# Side-chain preferences of a minibinder against an ACT domain-containing protein

The target is an ACT domain-containing protein from Candidatus Azambacteria, possibly represented here by a single domain.

Target sequence: MMKEFTIICENEVGVLSRITDTLKEKNINITDITSHVVGDKGIVTLSVADKDDYGALKALRKAGFTPLVEDGVVIKIKDKPGALAAAARKLKEAKIDIKTTHIVIREKNHAFVALTASNPKKMRKILKDYLI

The site combines a helix bearing charged and hydrophobic side chains with the target's N terminus, nearby strands and loops, and the start of another helix. The binder has 69 residues and meets this surface with two helices.

Starting binder sequence: QTLKERLLMSLEGANSDLTNTKAKLEAIEAELEAAGGKYEDALEEVQIAISDVESTKDAVIEALFAVDN

Folding the sequences together gives this model.
Amino acid sequence: MMKEFTIICENEVGVLSRITDTLKEKNINITDITSHVVGDKGIVTLSVADKDDYGALKALRKAGFTPLVEDGVVIKIKDKPGALAAAARKLKEAKIDIKTTHIVIREKNHAFVALTASNPKKMRKILKDYLI
Amino acid sequence: QTLKERLLMSLEGANSDLTNTKAKLEAIEAELEAAGGKYEDALEEVQIAISDVESTKDAVIEALFAVDN
Repeated sequence: MMKEFTIICENEVGVLSRITDTLKEKNINITDITSHVVGDKGIVTLSVADKDDYGALKALRKAGFTPLVEDGVVIKIKDKPGALAAAARKLKEAKIDIKTTHIVIREKNHAFVALTASNPKKMRKILKDYLI
Repeated sequence: QTLKERLLMSLEGANSDLTNTKAKLEAIEAELEAAGGKYEDALEEVQIAISDVESTKDAVIEALFAVDN
């Protein structure tokens, strides 16, 4: 069905246009795209058809972007002790195994964390109020 | 032709086959969701299987980059 990519990039004028033009040049349709500005960084999440997953990743890497290899969710938490543990506890109570955890941005009072897990759809439901 | 070209073709074929497998599992997922919770345990296992296929596809894509390099 769909492959989702998350790109952490500099908050530069035209960065979104560069991403979309990169895929357009390869005739790869973007089925969904969202972006968030976090200080001097941007978080861009985009989707392509599964058949285009390798072609999209190849084009983005060639253009100098580094998409996350595995699909994940990005959550926003307070940059305080225990905030990540609280989110992790909700997943544990729902019997969801966390595979990977990365802090991708720290900005002001918040941390933005990329998570992957054994059941991403269920994780999105459990962490609905944390999603960016 | 070359070994490199044959490996790339085989890996792209494997990625395509995994895409087809994912699509079949997603069709099953949709049927289980439509059953209104009658098959909740099966639905959860199918969702995990879809995630495992995605992880396998990611690994195949990295192998493609490694061969093409």

All structures and effects on binding come from computational prediction and are presumably reasonable estimates, not measurements. Each variant is built on and compared with the template, the best design up to that point.

## Helix 1 and the contacts around target Tyr54

Binder Glu12, which only grazes target Tyr54, is changed to Ile. This swap is predicted to leave a much weaker binder. The variant cannot be placed reliably on the target, and so marginal an original contact does not explain the loss.

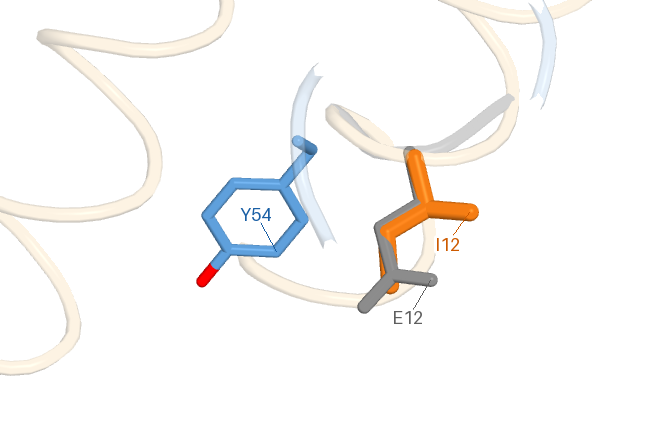
Binder Glu12 to Ile, overlaid on the template's pose, with the old side chain in gray, the new one in orange and target Tyr54 in blue. Only one of the repeated predictions is pictured each time, with dashes for its possible hydrogen bonds; the discussion ignores those that don't recur across predictions.

Binder Phe65 to Arg replaces a ring that rests against target Tyr54, Leu57, Lys58 and Arg61. Under this substitution, predicted binding is worse. No dependable binding geometry emerges, but a cation plausibly suits this patch poorly, since its nonpolar surface is bordered by positive charges.

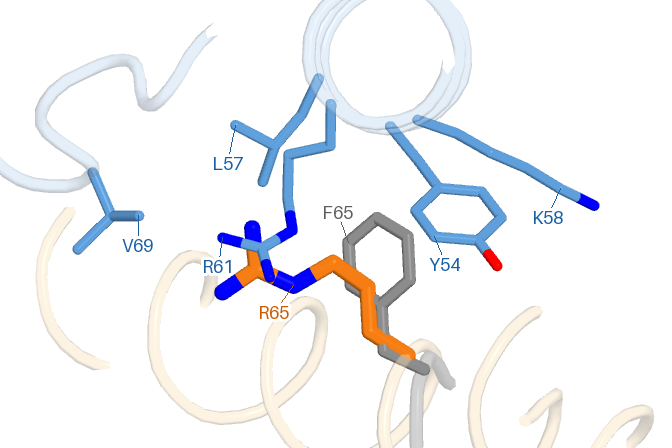
Binder Phe65 to Arg, with target Tyr54, Leu57, Lys58, Arg61 and Val69.

Binder Glu26 lies against target Met1 and hydrogen-bonds to its backbone, close to the like charge of target Asp50. For the Glu26 to Thr variant, we expect binding to be far weaker than the template's. Its placement is uncertain. Threonine may be too short to reach Met1, a cost that would outweigh any relief of repulsion.

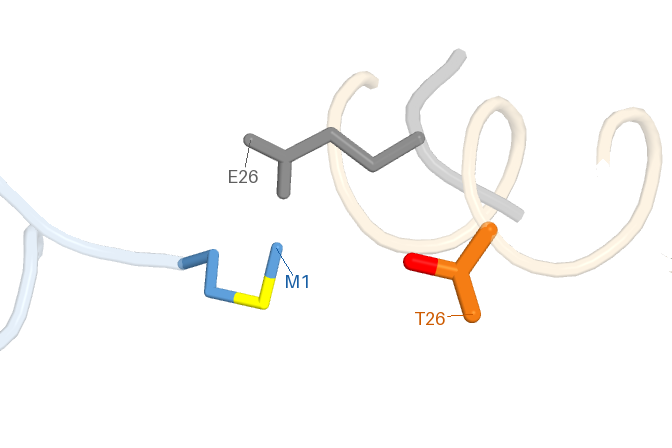
Binder Glu26 to Thr, overlaid on the template's pose, with target Met1.

Binder Glu29 to Trp is combined with Leu64 to Ile. The glutamate leans on target Lys121 and forms a salt bridge with it, while the leucine contacts target Tyr54. Checked in silico, the pair looks like a downgrade. The complex is not modelled with confidence, and either the missing charge or the altered branching beside Tyr54 could be responsible.

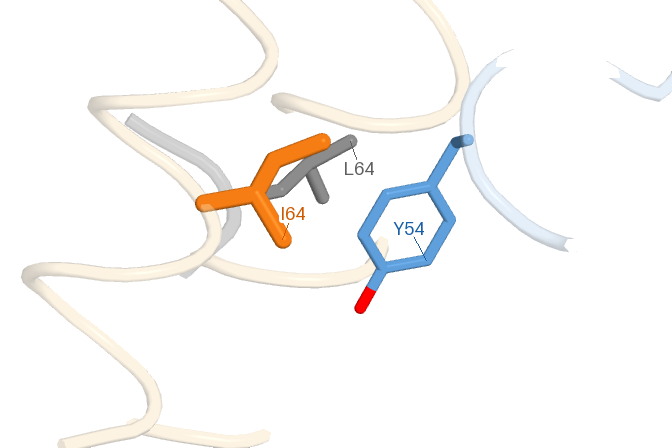
Binder Leu64 to Ile, with target Tyr54.

## Polar contacts along both helices

Binder Glu44, on helix 2, forms a salt bridge with target Lys122. In the modelled complex, Glu44 to Tyr is roughly affinity-neutral, and the starting design remains the template. The tyrosine hydrogen-bonds to the backbone of target Lys95, which may compensate for the lost bridge.

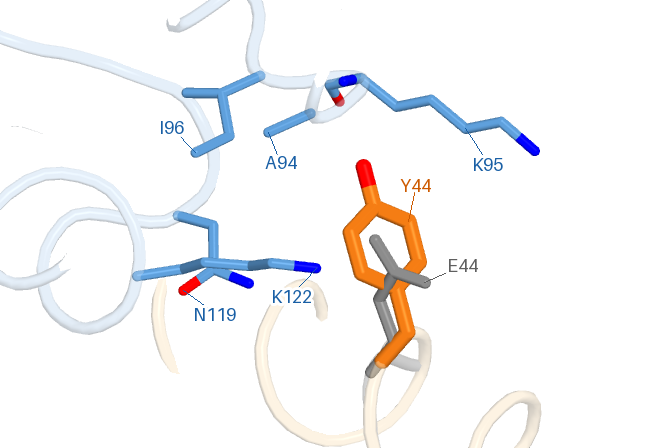
Binder Glu44 to Tyr, with target Lys95, Asn119 and Lys122.

Binder Asp58 pairs with target Lys3 but also sits near the negative charge of target Glu70. For the binder carrying Asp58 to Asn, predicted association is favored over the template's, and this variant becomes the template. Asn58 hydrogen-bonds to Lys3, Glu70 and the backbone of target Val69, and also rests against that valine. Binder Glu54 no longer lies close to target Asp71. The neutral amide probably helps by donating hydrogen bonds where the carboxylate met repulsion.

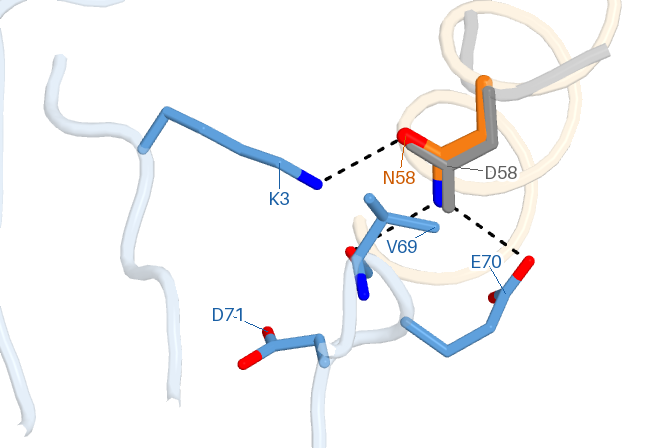
Binder Asp58 to Asn, with target Lys3, Val69, Glu70 and Asp71.

Binder Met9 to Glu is paired with Glu54 to Arg. Met9 has no persistent partner on the target, and Glu54 lies near target Asp50. Swapping in both is predicted to weaken binding greatly. With no trustworthy arrangement of the complex and both positions changed, the cause is unresolved.

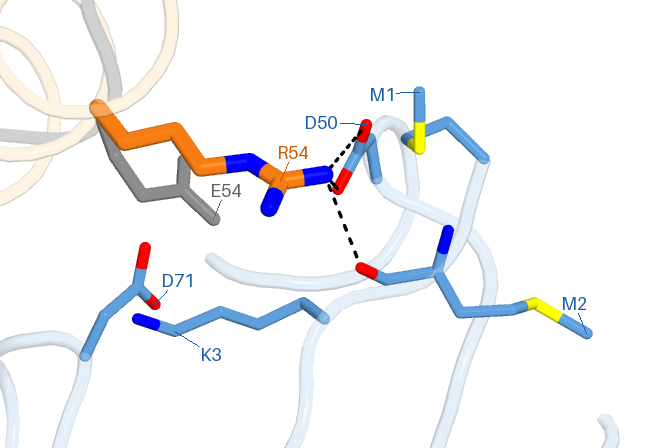
Binder Glu54 to Arg, with target Met1, Met2, Lys3, Asp50 and Asp71.

Binder Asn15 to His alters a helix 1 residue that hydrogen-bonds to target Asp53. Under this substitution, computed binding is better, and His15 joins Asn58 in the template. Histidine keeps the hydrogen bond and adds packing against Asp53, which may seat the binder more snugly. Elsewhere, binder Glu54 settles against target Lys3, binder Ser55 hydrogen-bonds to target Glu70, and binder Lys57 gains a salt bridge with target Asp50.

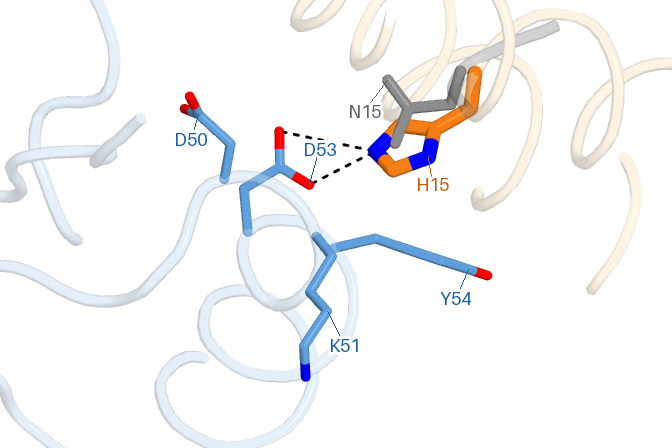
Binder Asn15 to His, with target Asp50, Lys51, Asp53 and Tyr54.

Binder Glu44 to Ser and Ile48 to Asn replace, respectively, the salt-bridge partner of target Lys122 and a residue that skims target Ser118 and Asn119. For this variant, we expect weaker binding than the template's. Both new side chains make only glancing contact, and the binder loses the links from Lys57 to target Asp50 and from Asn58 to target Glu70. Unlike tyrosine, serine offers no replacement for the bridge, although Asn48 may also contribute.

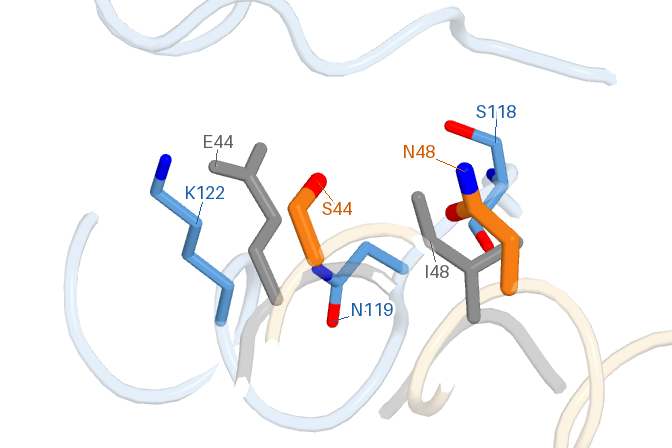
Binder Glu44 to Ser and Ile48 to Asn, with target Ser118, Asn119 and Lys122.

## The target's Tyr54 patch and Val69 loop

Binder Phe65 to Ala puts a methyl group in place of the side chain covering target Tyr54, Leu57, Lys58 and Arg61. Assessed in silico, it appears to be a poorer binder. Alanine scarcely reaches Tyr54 and Arg61. Other contacts shift, with binder Asp68 gaining a hydrogen bond to target Tyr54 and binder Ser55 losing its bond to target Glu70. The rearrangement apparently cannot make up for the surface the ring buried.

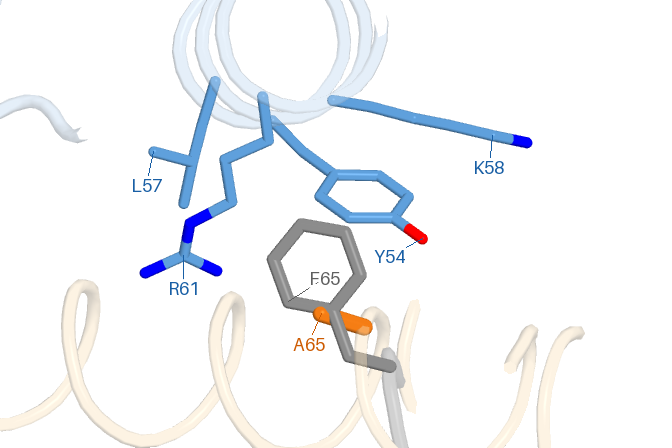
Binder Phe65 to Ala, with target Tyr54, Leu57, Lys58 and Arg61.

Binder Leu64 to Ala and Phe65 to Gln change that same ring together with its neighbor on target Tyr54. In the modelled complex, the combination is strongly affinity-reducing. Both new residues still touch Tyr54, and Gln65 contacts and hydrogen-bonds to target Arg61, but packing against target Leu57 and Lys58 is gone. Reduced hydrophobic burial is the likely cause, though the share of each substitution is unknown.

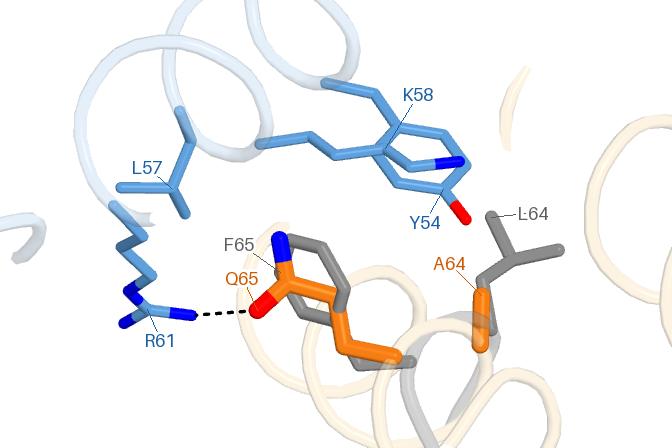
Binder Leu64 to Ala and Phe65 to Gln, with target Tyr54, Leu57, Lys58 and Arg61.

Binder Asn58 to Asp restores the starting residue where the amide engages target Lys3, Val69 and Glu70. For this binder, predicted association is disfavored relative to the template. Aspartate forms a salt bridge with Lys3 but gives up the loop contacts, while binder Ser55 and Lys57 lose their links to target Glu70 and Asp50, respectively. The amide's apparent advantage as a donor thus holds with His15 present.

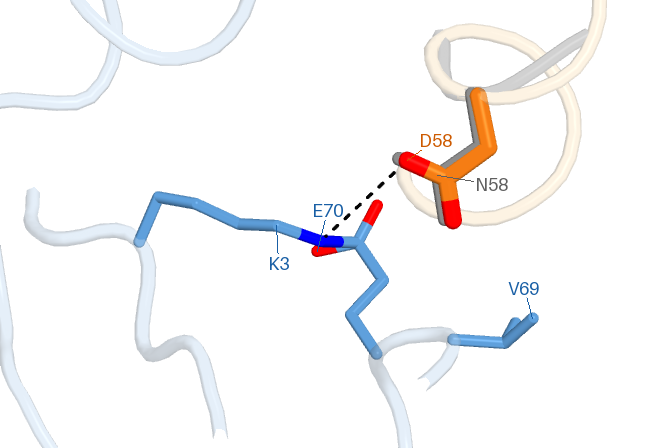
Binder Asn58 to Asp, with target Lys3, Val69 and Glu70.

## Contacts with target Asp50 and Lys122

Binder Thr19 to Val is combined with Glu44 to Asp. Thr19 sits against target Asp50, and Glu44 pairs with target Lys122. Swapping in both is predicted to give a stronger binder, which becomes the template. Val19 and Asp44 keep the same partners, so the contacts do not explain the gain, and neither substitution can be credited alone.

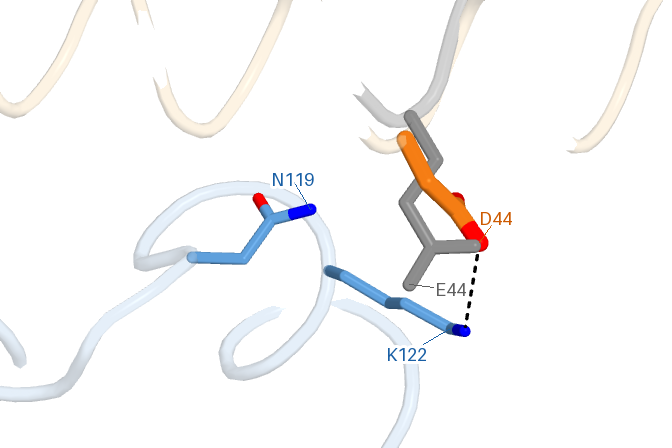
Binder Glu44 to Asp, with target Asn119 and Lys122.

Binder Lys22 lies along target Asp50, forms a salt bridge with it and hydrogen-bonds to the backbone of target Met2. Under Lys22 to Tyr, computed binding is far worse. Tyrosine merely brushes Asp50, and binder Glu54 loses its packing against target Lys3. The position seems to need a flexible cation that can serve both the carboxylate and the backbone.

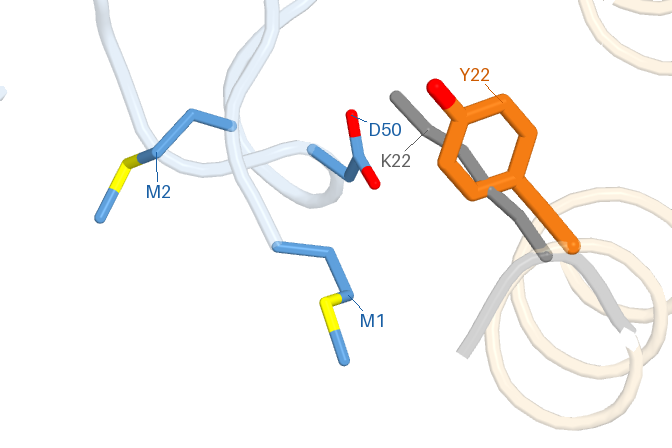
Binder Lys22 to Tyr, with target Met1, Met2 and Asp50.

## The middle of helix 2

Binder Asp52 makes only faint contact with target Lys99. For the Asp52 to Glu variant, we expect binding on par with the template's, and the template is retained. The longer side chain finds no lasting partner, consistent with a peripheral position.

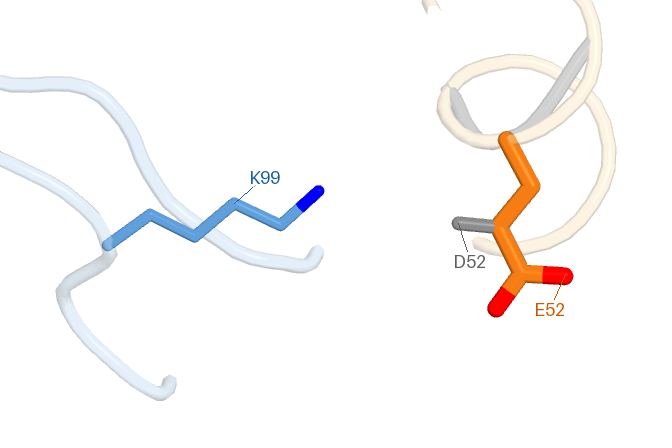
Binder Asp52 to Glu, with target Lys99.

Binder Glu54 to Gln neutralizes a residue that packs and forms a salt bridge with target Lys3, close to the acidic target residues Asp50 and Asp53. Checked in silico, it makes little difference and is not carried forward. Gln54 still lies against Lys3, but the bridge disappears, as does the hydrogen bond from binder Asn58 to Lys3. Reduced repulsion may offset the lost attraction.

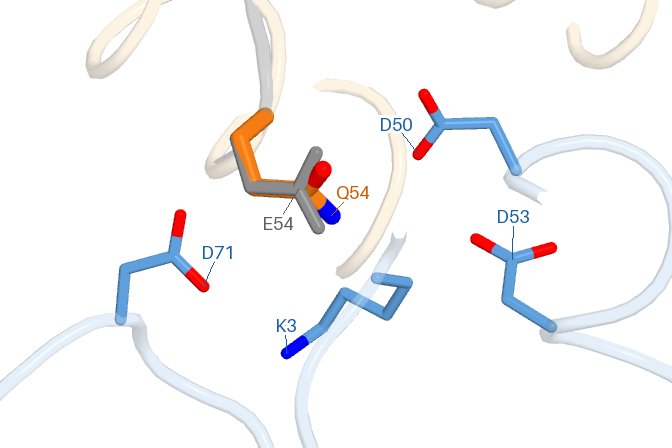
Binder Glu54 to Gln, with target Lys3, Asp50, Asp53 and Asp71.

Binder Glu54 to Arg and Ser55 to Arg replace that partner of target Lys3 and a hydroxyl bonded to target Glu70. In the modelled complex, the pair sharply reduces affinity. Arg54 packs and forms a salt bridge with target Asp71, whereas Arg55 approaches the like charge of target Lys99. Despite some added packing elsewhere, hydrogen bonds are lost from binder Lys22 to target Met2 and from binder Asn58 to target Glu70. The combined bulk and positive charge probably disturb this polar network.

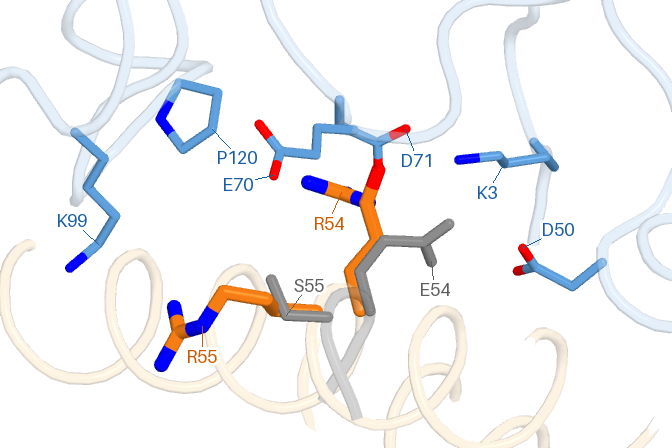
Binder Glu54 to Arg and Ser55 to Arg, with target Lys3, Glu70, Asp71 and Lys99.

## The interface as a whole

The best design of the series carries Asn15 to His, Thr19 to Val, Glu44 to Asp and Asp58 to Asn. It is predicted to bind far better than the starting design, and its interface is modelled with confidence.

Final binder sequence: QTLKERLLMSLEGAHSDLVNTKAKLEAIEAELEAAGGKYEDALDEVQIAISDVESTKNAVIEALFAVDN

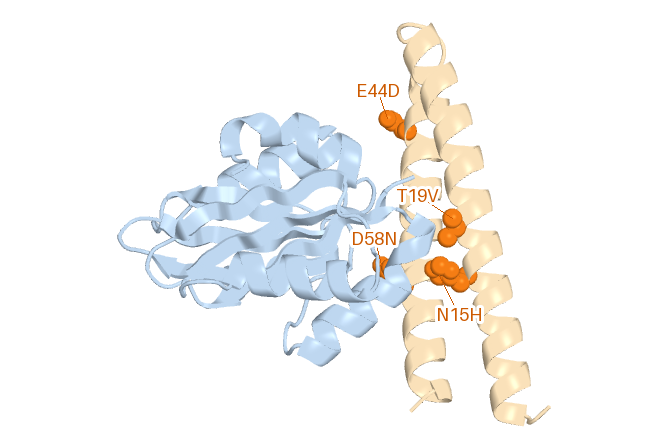
The final complex, with the target in pale blue, the binder in pale orange and the side chains that differ from the start as orange spheres.

On binder helix 1, the predictions favor histidine at 15 against target Asp53, lysine at 22 between target Asp50 and the Met2 backbone, and glutamate at 26 reaching target Met1. On helix 2, they favor a neutral amide at 58 for target Lys3, Val69 and Glu70, and a large hydrophobic ring at 65 over the target's Tyr54 patch. Binder Val19 and Asp44 are supported only as a pair, and the case for keeping Glu29, Ile48, Ser55 and Leu64 likewise rests on double substitutions.

The binder is predicted to tolerate tyrosine at 44, glutamate at 52 or glutamine at 54, without benefit. The predictions argue against isoleucine at 12, tyrosine at 22, threonine at 26, aspartate at 58, and a small or positively charged residue at 65, as well as both combinations containing arginine at 54. Overall, they favor a binder that covers the hydrophobic patch and matches the target's closely spaced acids, bases and backbone groups with well-placed hydrogen bonds and salt bridges.